# Swaps in a minibinder against a Bacteroidales metallo-hydrolase

The target was an MBL fold metallo-hydrolase from Bacteroidales, possibly one domain of a larger protein. Its site comprised an exposed strand and the flanking loops, which a 69-residue minibinder met mainly with a strand and a helix.

Target sequence: MTKVTYLDHSGFALTTPQAILVFDYFRDPSHSLEKLLDHNKELPVVFFASHRHPDHYNSMIFNLAQNHERVYVLSNDIVIQQLHKGVSVAAMSKGDVLEDLPGGIKVKAFGSTDEGISFMVTTADGTTIFHAGDLNDWHWKDSSTEREVQKAENDFKVIVNRIKSEYPAIDIAMFPVDPRQGSDFARGATIFLEEIKVKDFFPMHFQGEHSEACDFALYVPADATSCHCLATPGESITL

Starting binder: MERSLANLDVEVRNGRLIIRQKGEPPDLIVFFFLRNAPRQVAALAANPEIAEDLLEVRRIVEEERARRR

Predicted complex (target, then binder):
């Protein structure tokens, strides 16, 4: 069983039988991660950060989970300038695979249309968990030329096709749906779900515009994908 | 390849650079993919207690990368 807890923005904590997986930690305003750590002291924690931007990487993660076995898996664009005693830190670029994570967890880094990487995590029981970071069709159609829009979409599709070639089906995906894009803001999520079979889909990166982002769920075929819009920090679902 | 420096133990295996600060248990364990290593090793030089060792780590990384295509 996997409990998915929304922290803030693109930040999620996934509680599995083998480990706590923390993606793109920004803030924990509901103190949900704090409580998860206190209630699961026996579990190792793997922190993932998709790129160096502050809303996806907060160096405070090195101060969290002090009483847990901890591993940090960071995009290579995040530069480590301090030594952190008693922890393991890995830097990844697209295409890299790391199979030595606690709890039998492995991860493959895929590309992004922004800086950094996206993460495909496989748990010991074979559950696949994808965190897109900022991977999306960032077309900005209301303020861009048709050529710029098509280039953004083509660049995005190249990456989706690479993911699809290895993972035509994914159990859990956390992916941007950002109404601040304006017209056709869900285009990237739509393409992703058309190309890859996703069981449980979690919109993110909506910056308080959750009402419009959650309306995306109305357009997802319910027999293909369960769309879970966790909009309030600390909100969770057990899958 | 393995090398023991003044403050660091360094290993390169299977395209990975592993750096362990000496101690029991080790105070620091970091691992970089070798193709990522130059940027990350350069950033660690900001830590004065290991900066001298990191000059040799840079040389090791350059040698190991030169062996790969």
């Amino acid at each position: 069983m996997t409990k998915v807890t929304y922290l803030d923005h693109s930040g999620f904590a996934l509680t599995t039988p083998q480990a706590i997986l923390v993606f793109d930690y920004f803030r924990d305003p509901s103190h949900s991660l704090e409580k998860l750590l206190d209630h699961n002291k026996e579990l190792p924690v793997v922190f993932f950060a998709s790129h160096r931007h502050p809303d996806h990487y907060n160096s405070m993660i090195f101060n969290l989970a002090q009483n847990h076995e901890r591993v940090y898996v960071l995009s290579n664009d995040i530069v480590i300038q301090q030594l952190h005693k008693g922890v393991s830190v890995a830097a990844m670029s697209k295409g890299d695979v790391l199979e030595d994570l606690p709890g039998g967890i492995k991860v493959k880094a895929f590309g992004s249309t922004d800086e950094g990487i996206s993460f495909m995590v496989t748990t010991a029981d074979g559950t696949t968990i994808f965190h897109a970071g900022d991977l999306n069709d960032w077309h900005w159609k209301d303020s861009s030329t048709e050529r710029e829009v098509q280039k953004a979409e083509n660049d995005f599709k190249v990456i989706v096709n690479r993911i699809k070639s290895e993972y035509p089906a994914i159990d859990i995906a956390m992916f941007p749906v950002d109404p601040r894009q304006g017209s056709d803001f869900a285009r990237g999520a739509t393409i992703f779900l058309e190309e890859i079979k996703v069981k449980d889909f979690f919109p993110m990166h909506f910056q308080g515009e959750h009402s419009e982002a959650c309306d995306f769920a109305l357009y997802v075929p319910a027999d293909a994908t369960s769309c879970h819009c966790l909009a309030t920090p600390g909100e969770s679902i057990t899958l | 390849m393995e090398r023991s420096l003044a403050n660091l133990d360094v290993e390169v295996r299977n395209g990975r650079l592993i750096i362990r600060q000496k101690g029991e248990p080790p105070d620091l364990i970091v691992f970089f993919f070798l193709r990522n290593a130059p940027r990350q090793v350069a950033a660690l030089a900001a830590n004065p207690e290991i900066a001298e060792d990191l000059l040799e780590v840079r040389r090791i990384v350059e040698e190991e990368r030169a062996r790969r295509r």

All structures and effects on binding were computed predictions, not measurements. Below, residues numbered 76 or higher belong to the target, and the rest to the binder.

## p.Leu28Ser/p.Ile29Trp/p.Phe32Thr

On the binder's strand, Leu28 touched target Leu83, Ile29 paired backbones with Val87 and Val89, and Phe32 lay against Ile80 and Ala91. In this binder, the swaps were predicted to boost binding, and the variant became the working design.

Ser28 kept Leu83 and hydrogen-bonded to the His84 and Lys85 backbones, while Thr32 bonded to Ala91's. Trp29 retained only the Val87 pairing. The new bonds may have outweighed the losses, though no swap was isolated.

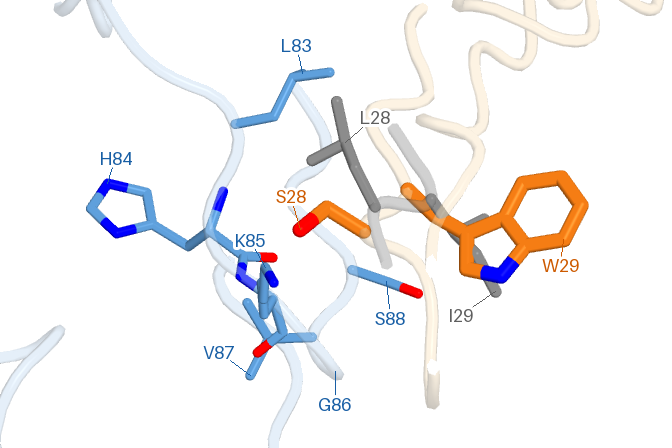
p.Leu28Ser and p.Ile29Trp beside target Leu83 to Ser88, with old side chains gray, new ones orange and target residues blue. Each close-up shows one of several predicted models, with close polar atoms joined by dashes; some don't hold up in repeat predictions, and the text doesn't count them.

## p.Pro26Glu/p.Ala43Met

Loop residue Pro26 grazed target Lys85 and Gly86, and helical Ala43 rested on Val79. Benchmarked against the working design, the variant ranked far lower for predicted binding and was dropped.

No reliable pose emerged. Losing proline's rigidity or crowding Val79 could have been responsible.

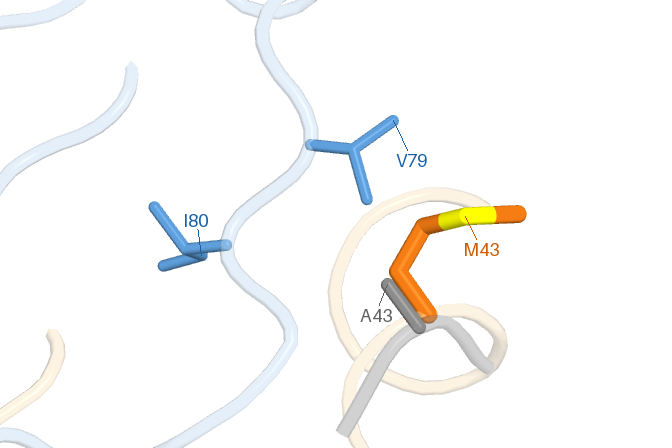
p.Ala43Met beside target Val79 and Ile80.

## p.Phe33Lys

Phe33, on the strand, lay against target Asp96 and Leu98. The prediction was that this swap would severely compromise binding, and it was discarded.

Lys33 touched only Asp96. Arg16 also lost its salt bridge to Asp100, and Arg35 its bond to the Lys94 backbone. A positive charge apparently could not replace the ring's broad surface, even beside an aspartate.

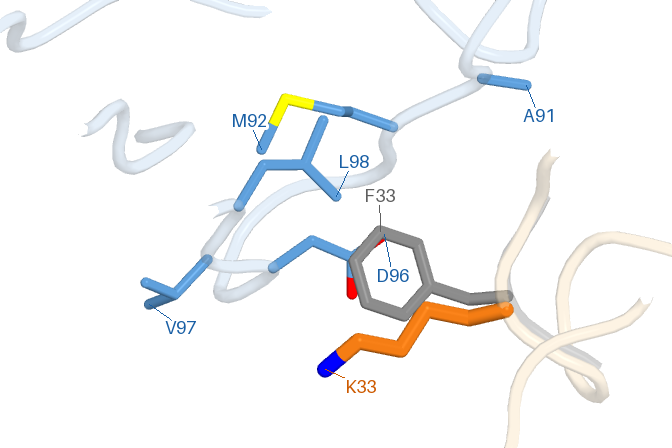
p.Phe33Lys near target Ala91, Met92 and Asp96 to Leu98.

## p.Asp27Glu/p.Trp29Ile

Loop residue Asp27 made a backbone bond with target Gly86, and Trp29 with Val87. Scored against the working design, the variant's predicted binding was judged better, and both swaps were kept.

Glu27 only brushed Gly86 and Val87, but the restored Ile29 regained the Val89 pairing and touched Ser88. Beta-branched isoleucine suits strands, which may have helped, although Glu27 could also have contributed.

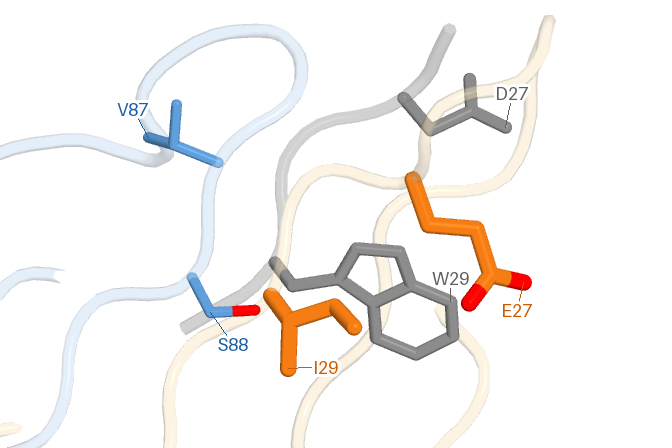
p.Trp29Ile and p.Asp27Glu with target Val87 and Ser88.

## p.Arg16Ile

Arg16, on another binder strand, hydrogen-bonded to the backbone of target Val97. In comparison to the working design, the binder carrying this swap showed a gain in predicted affinity and replaced it.

Ile16 scarcely reached Leu98, while Phe31 gained contact with Ser88. The contacts explained little, but isoleucine may have steadied the binder's sheet.

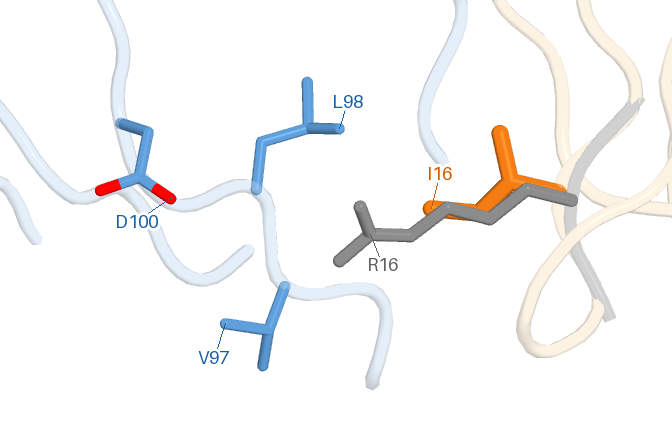
p.Arg16Ile near target Val97, Leu98 and Asp100.

## p.Ser28Asp/p.Phe31Val

Ser28 bonded to the target's His84 and Gly86 backbones. Phe31 covered Ser88 and Ala90 and paired with Val89 and Ala91. Together, the swaps were predicted to reduce binding sharply and were rejected.

Asp28 touched Ser88 but lost serine's bonds, plausibly for lack of a hydroxyl donor. Val31 kept the pairing but lost Ser88. Either change could have mattered.

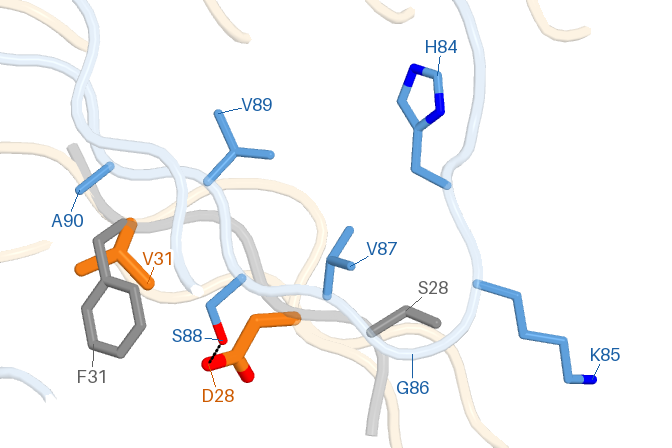
p.Phe31Val and p.Ser28Asp along target His84 to Ala90.

## p.Gln21Asp

Strand residue Gln21 leaned on target Leu83. Against the working design, the variant ranked higher for predicted binding and was carried forward.

Asp21 hardly touched Leu83, but Leu8 now reached it, and Phe31 added Val89 and Leu98. The shorter side chain perhaps let these nonpolar groups settle closer.

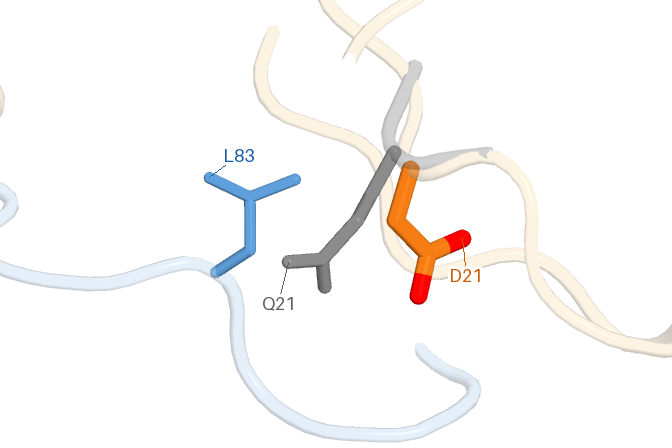
p.Gln21Asp beside target Leu83.

## p.Arg58Tyr

Arg58, on the binder's second helix, had no stable target contact. The swap was expected to compromise binding and was not kept.

Tyr58 had none either. Ile50 gained Leu83, while Leu8 lost it and Phe31 lost Val89 and Leu98. Any effect was presumably indirect.

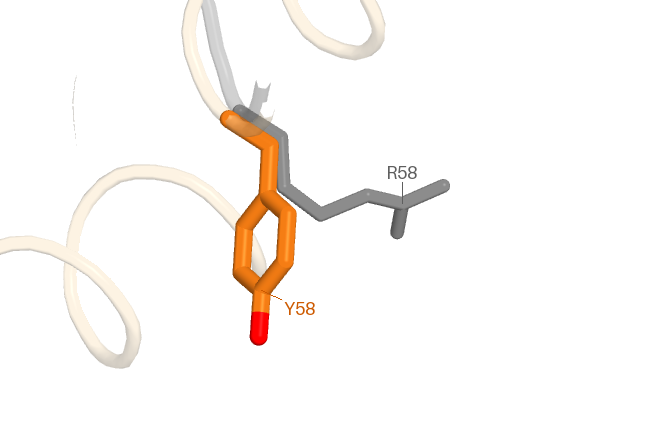
p.Arg58Tyr, with no target residue close enough to draw.

## p.Glu27Asp

Glu27 only skimmed target Gly86 and Val87. This reversal's computed binding was judged far worse than the working design's, so glutamate stayed.

Asp27 skimmed the same residues, leaving no direct explanation. Ser28's bond moved from Gly86 to Lys85, and the Leu8–Leu83 and Phe31–Val89 side-chain contacts vanished, suggesting a shifted loop.

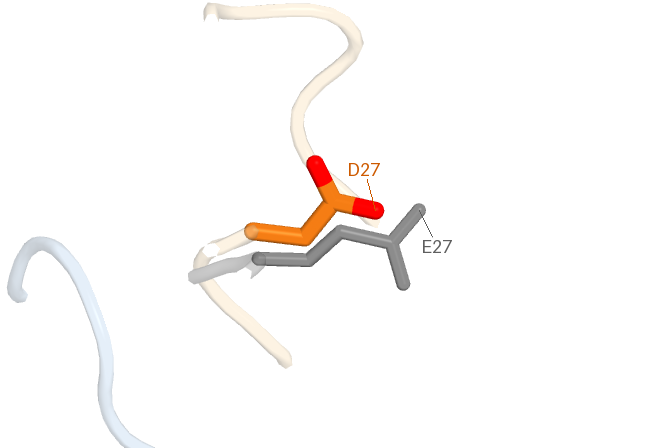
p.Glu27Asp, with no target residue near enough to show.

## p.Leu8Met/p.Asn36Tyr

Strand residue Leu8 touched target Leu83. Helical Asn36 lay against Asn76 and hydrogen-bonded to Ser93, Asp96 and the Ala91 backbone. The variant showed a large loss of predicted affinity and was set aside.

Met8 made no lasting contact. Tyr36 touched Asn76 and Ser93 without hydrogen bonding, and Thr32 lost Ala91. The ring probably fitted this polar spot poorly, though Met8 may have shared the blame.

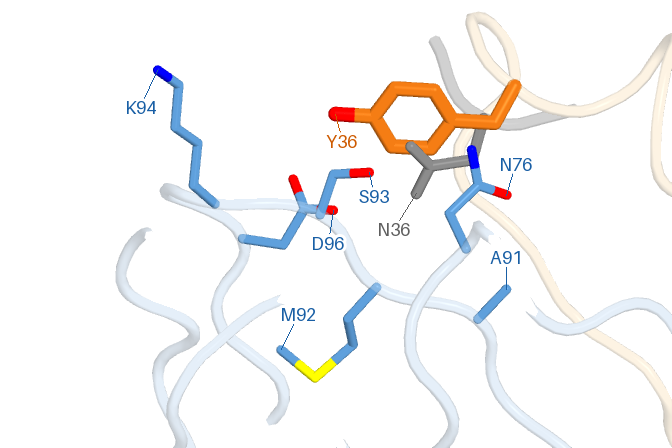
p.Asn36Tyr among target Asn76, Ala91 to Lys94 and Asp96.

## p.Asp21Glu/p.Arg39Phe

Asp21 sat at the fringe of target Leu83. Helical Arg39 lay across Asn76, Asp77 and Val79, bonding to the Asn76 and Asp77 backbones. In this binder, the pair reduced predicted binding and was dropped.

Glu21 stayed marginal, and Phe39 kept only Val79. Phenylalanine's inability to donate hydrogen bonds was a plausible cause, though not isolated.

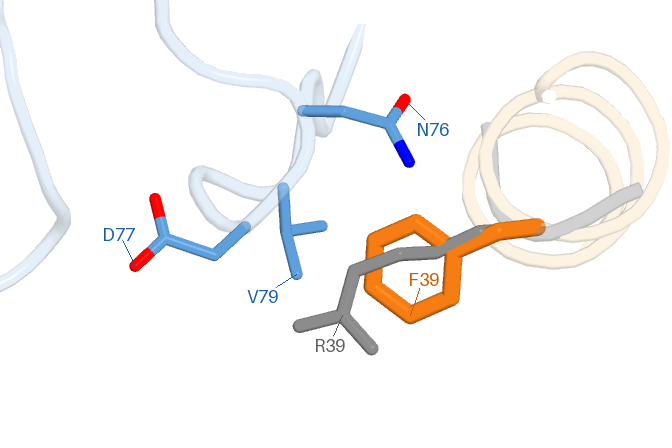
p.Arg39Phe beside target Asn76, Asp77 and Val79.

## p.Ile29Arg/p.Asn36Ser/p.Gln40Tyr

Ile29 paired with the target strand and touched Ser88, while Asn36 linked Ala91, Ser93 and Asp96. Helical Gln40 bonded to Asn76's side chain and the Asn76, Ile78 and Ile80 backbones. Benchmarked against the working design, the variant ranked far lower for modelled binding and was rejected.

Arg29 kept the pairing and added a bond to Ser88. However, Ser36 bonded only to Ser93, and Tyr40 merely rested on Asn76 and Ala91. Losing the amides' bonds likely outweighed that addition.

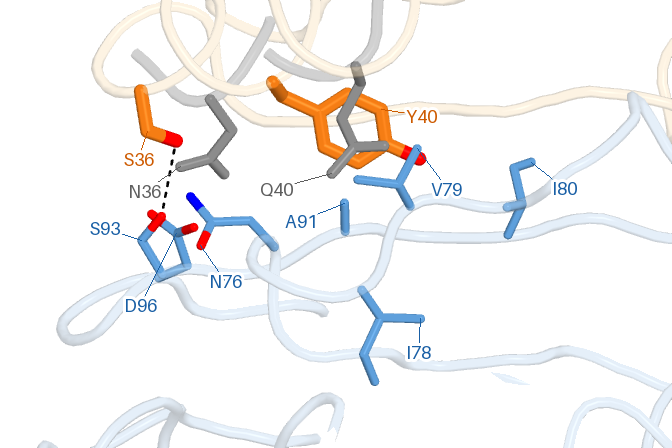
p.Gln40Tyr and p.Asn36Ser near target Asn76, Ile78 to Ile80, Ala91, Ser93 and Asp96.

## p.Leu8Ile/p.Phe31His

Leu8 met target Leu83, and Phe31 covered Ser88 to Ala90 and Leu98. If made, these swaps were expected to weaken binding severely, so neither was adopted.

The complex could not be placed confidently. Polar histidine may have suited this largely nonpolar patch poorly, but Ile8's share was unknown.

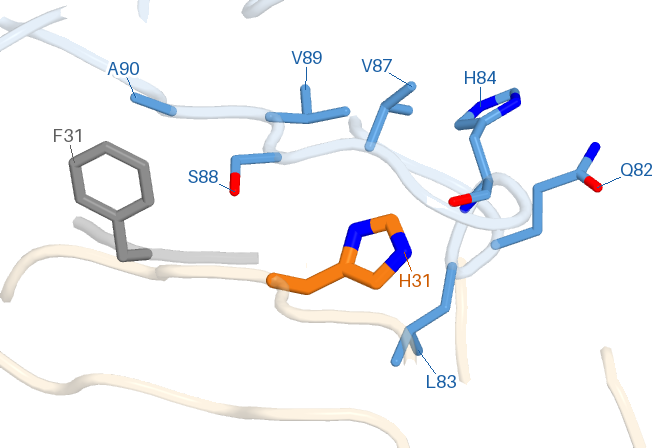
p.Phe31His laid onto the earlier design's pose, near target Gln82 to His84 and Val87 to Ala90.

## p.Asn36Ser

Asn36 bridged target Ala91, Ser93 and Asp96 through hydrogen bonds. With this swap alone, predicted binding was judged far worse, and asparagine stayed.

Ser36 only grazed Asn76 and Ser93, and Thr32 lost its Ala91 bond. Serine seemed too short to span partners that tyrosine had also failed to bond.

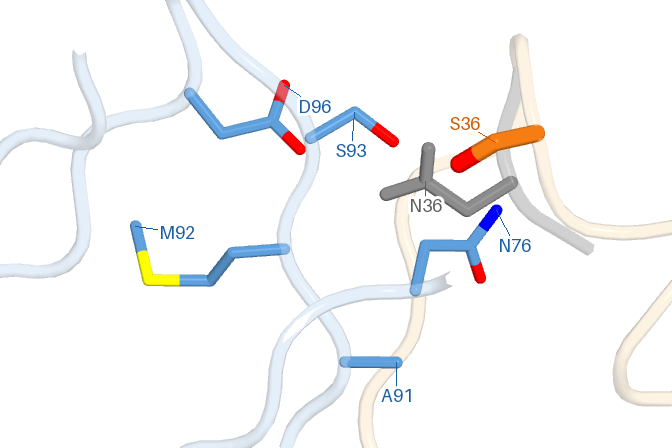
p.Asn36Ser among target Asn76, Ala91 to Ser93 and Asp96.

## p.Arg39Ser/p.Asn47Gln

Arg39 gripped the target loop at Asn76, Asp77 and Val79, while loop residue Asn47 brushed Gln81 and Gln82. Compared with the working design, the variant showed a steep fall in predicted affinity and was discarded.

Gln47 bonded to the Gln81 backbone and touched Gln82, but Ser39 scarcely reached the target. As with Phe39, arginine's lost bonds were the likelier cause.

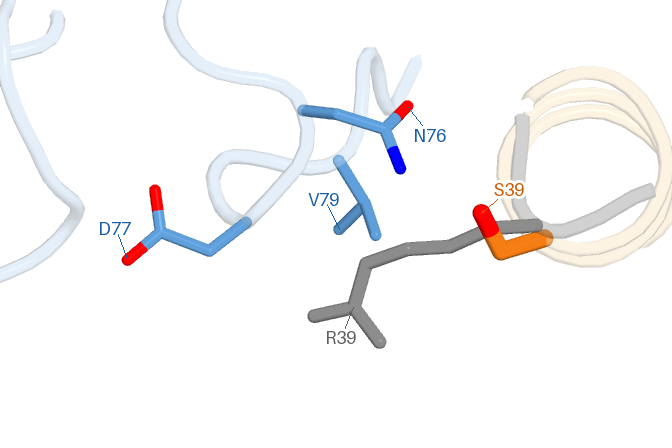
p.Arg39Ser beside target Asn76, Asp77 and Val79.

## p.Ser28Lys/p.Phe31Ala/p.Thr32Phe

Ser28 held the target's His84 and Gly86 backbones, Phe31 covered its strand, and Thr32 bonded to Ala91. These swaps were predicted to reduce binding greatly and were not kept.

No dependable pose was found. Removing the hydroxyls and Phe31's ring together may have left the strand poorly anchored.

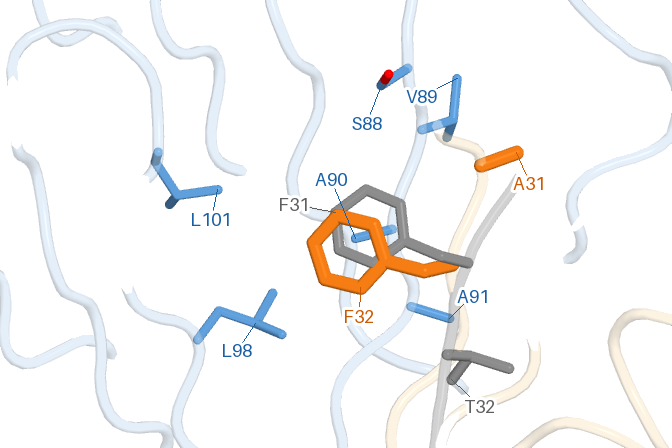
p.Phe31Ala and p.Thr32Phe laid onto the earlier design's pose, near target Ser88 to Ala91, Leu98 and Leu101.

## p.Arg20Lys/p.Phe33Leu

Strand residue Arg20 had slight contact with target Leu83, and Phe33 rested on Asp96 and Val97. The variant ranked far below the working design for predicted binding and was dropped.

Its pose was too uncertain to interpret. As with Lys33, losing the ring may have mattered, though Lys20 was not tested separately.

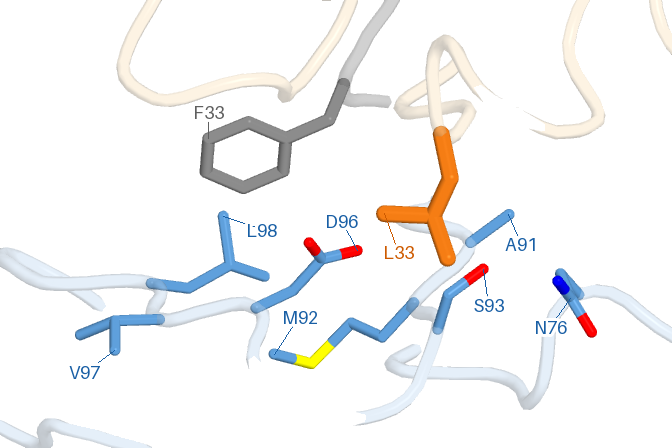
p.Phe33Leu near target Asn76, Ala91 to Ser93 and Asp96 to Leu98.

## The resulting binder

The best design carried p.Arg16Ile/p.Gln21Asp/p.Asp27Glu/p.Leu28Ser/p.Phe32Thr, with Ile29 restored. Its modelled interface was confident, and its predicted binding ranked far above the start's.

Final binder: MERSLANLDVEVRNGILIIRDKGEPPESIVFTFLRNAPRQVAALAANPEIAEDLLEVRRIVEEERARRR

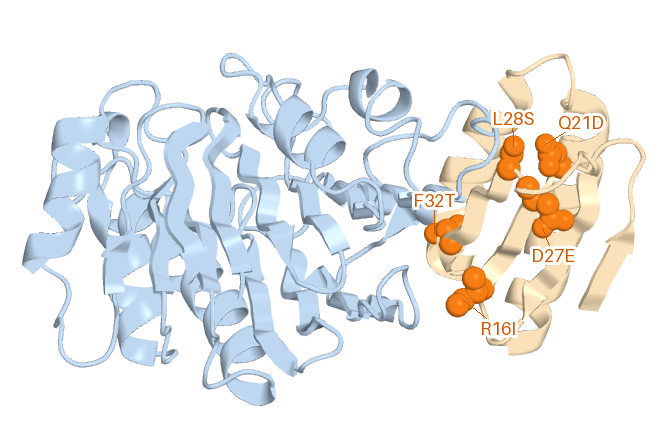
The whole final complex, with the target pale blue, the binder pale orange and side chains differing from the start as orange spheres.

## What the target wants

The predictions favored a binder strand paired with target Val87, Val89 and Ala91. It carried isoleucine at 29, phenylalanine at 31 and 33 to cover the target's surface, and small hydroxyl residues at 28 and 32 to bond its backbone.

On the helix, they favored hydrogen-bonding side chains of the right reach: Asn36 for target Ala91, Ser93 and Asp96, and Arg39 and Gln40 for the loop from Asn76 to Ile80. Ile16, Asp21 and Glu27 were preferred despite little direct contact.

Single swaps argued against Lys33, Ser36, Asp27 and, less strongly, Tyr58. Combined swaps, with less certain blame, argued against replacing Phe31, shortening Arg39, or putting aromatic rings at 36, 39 or 40.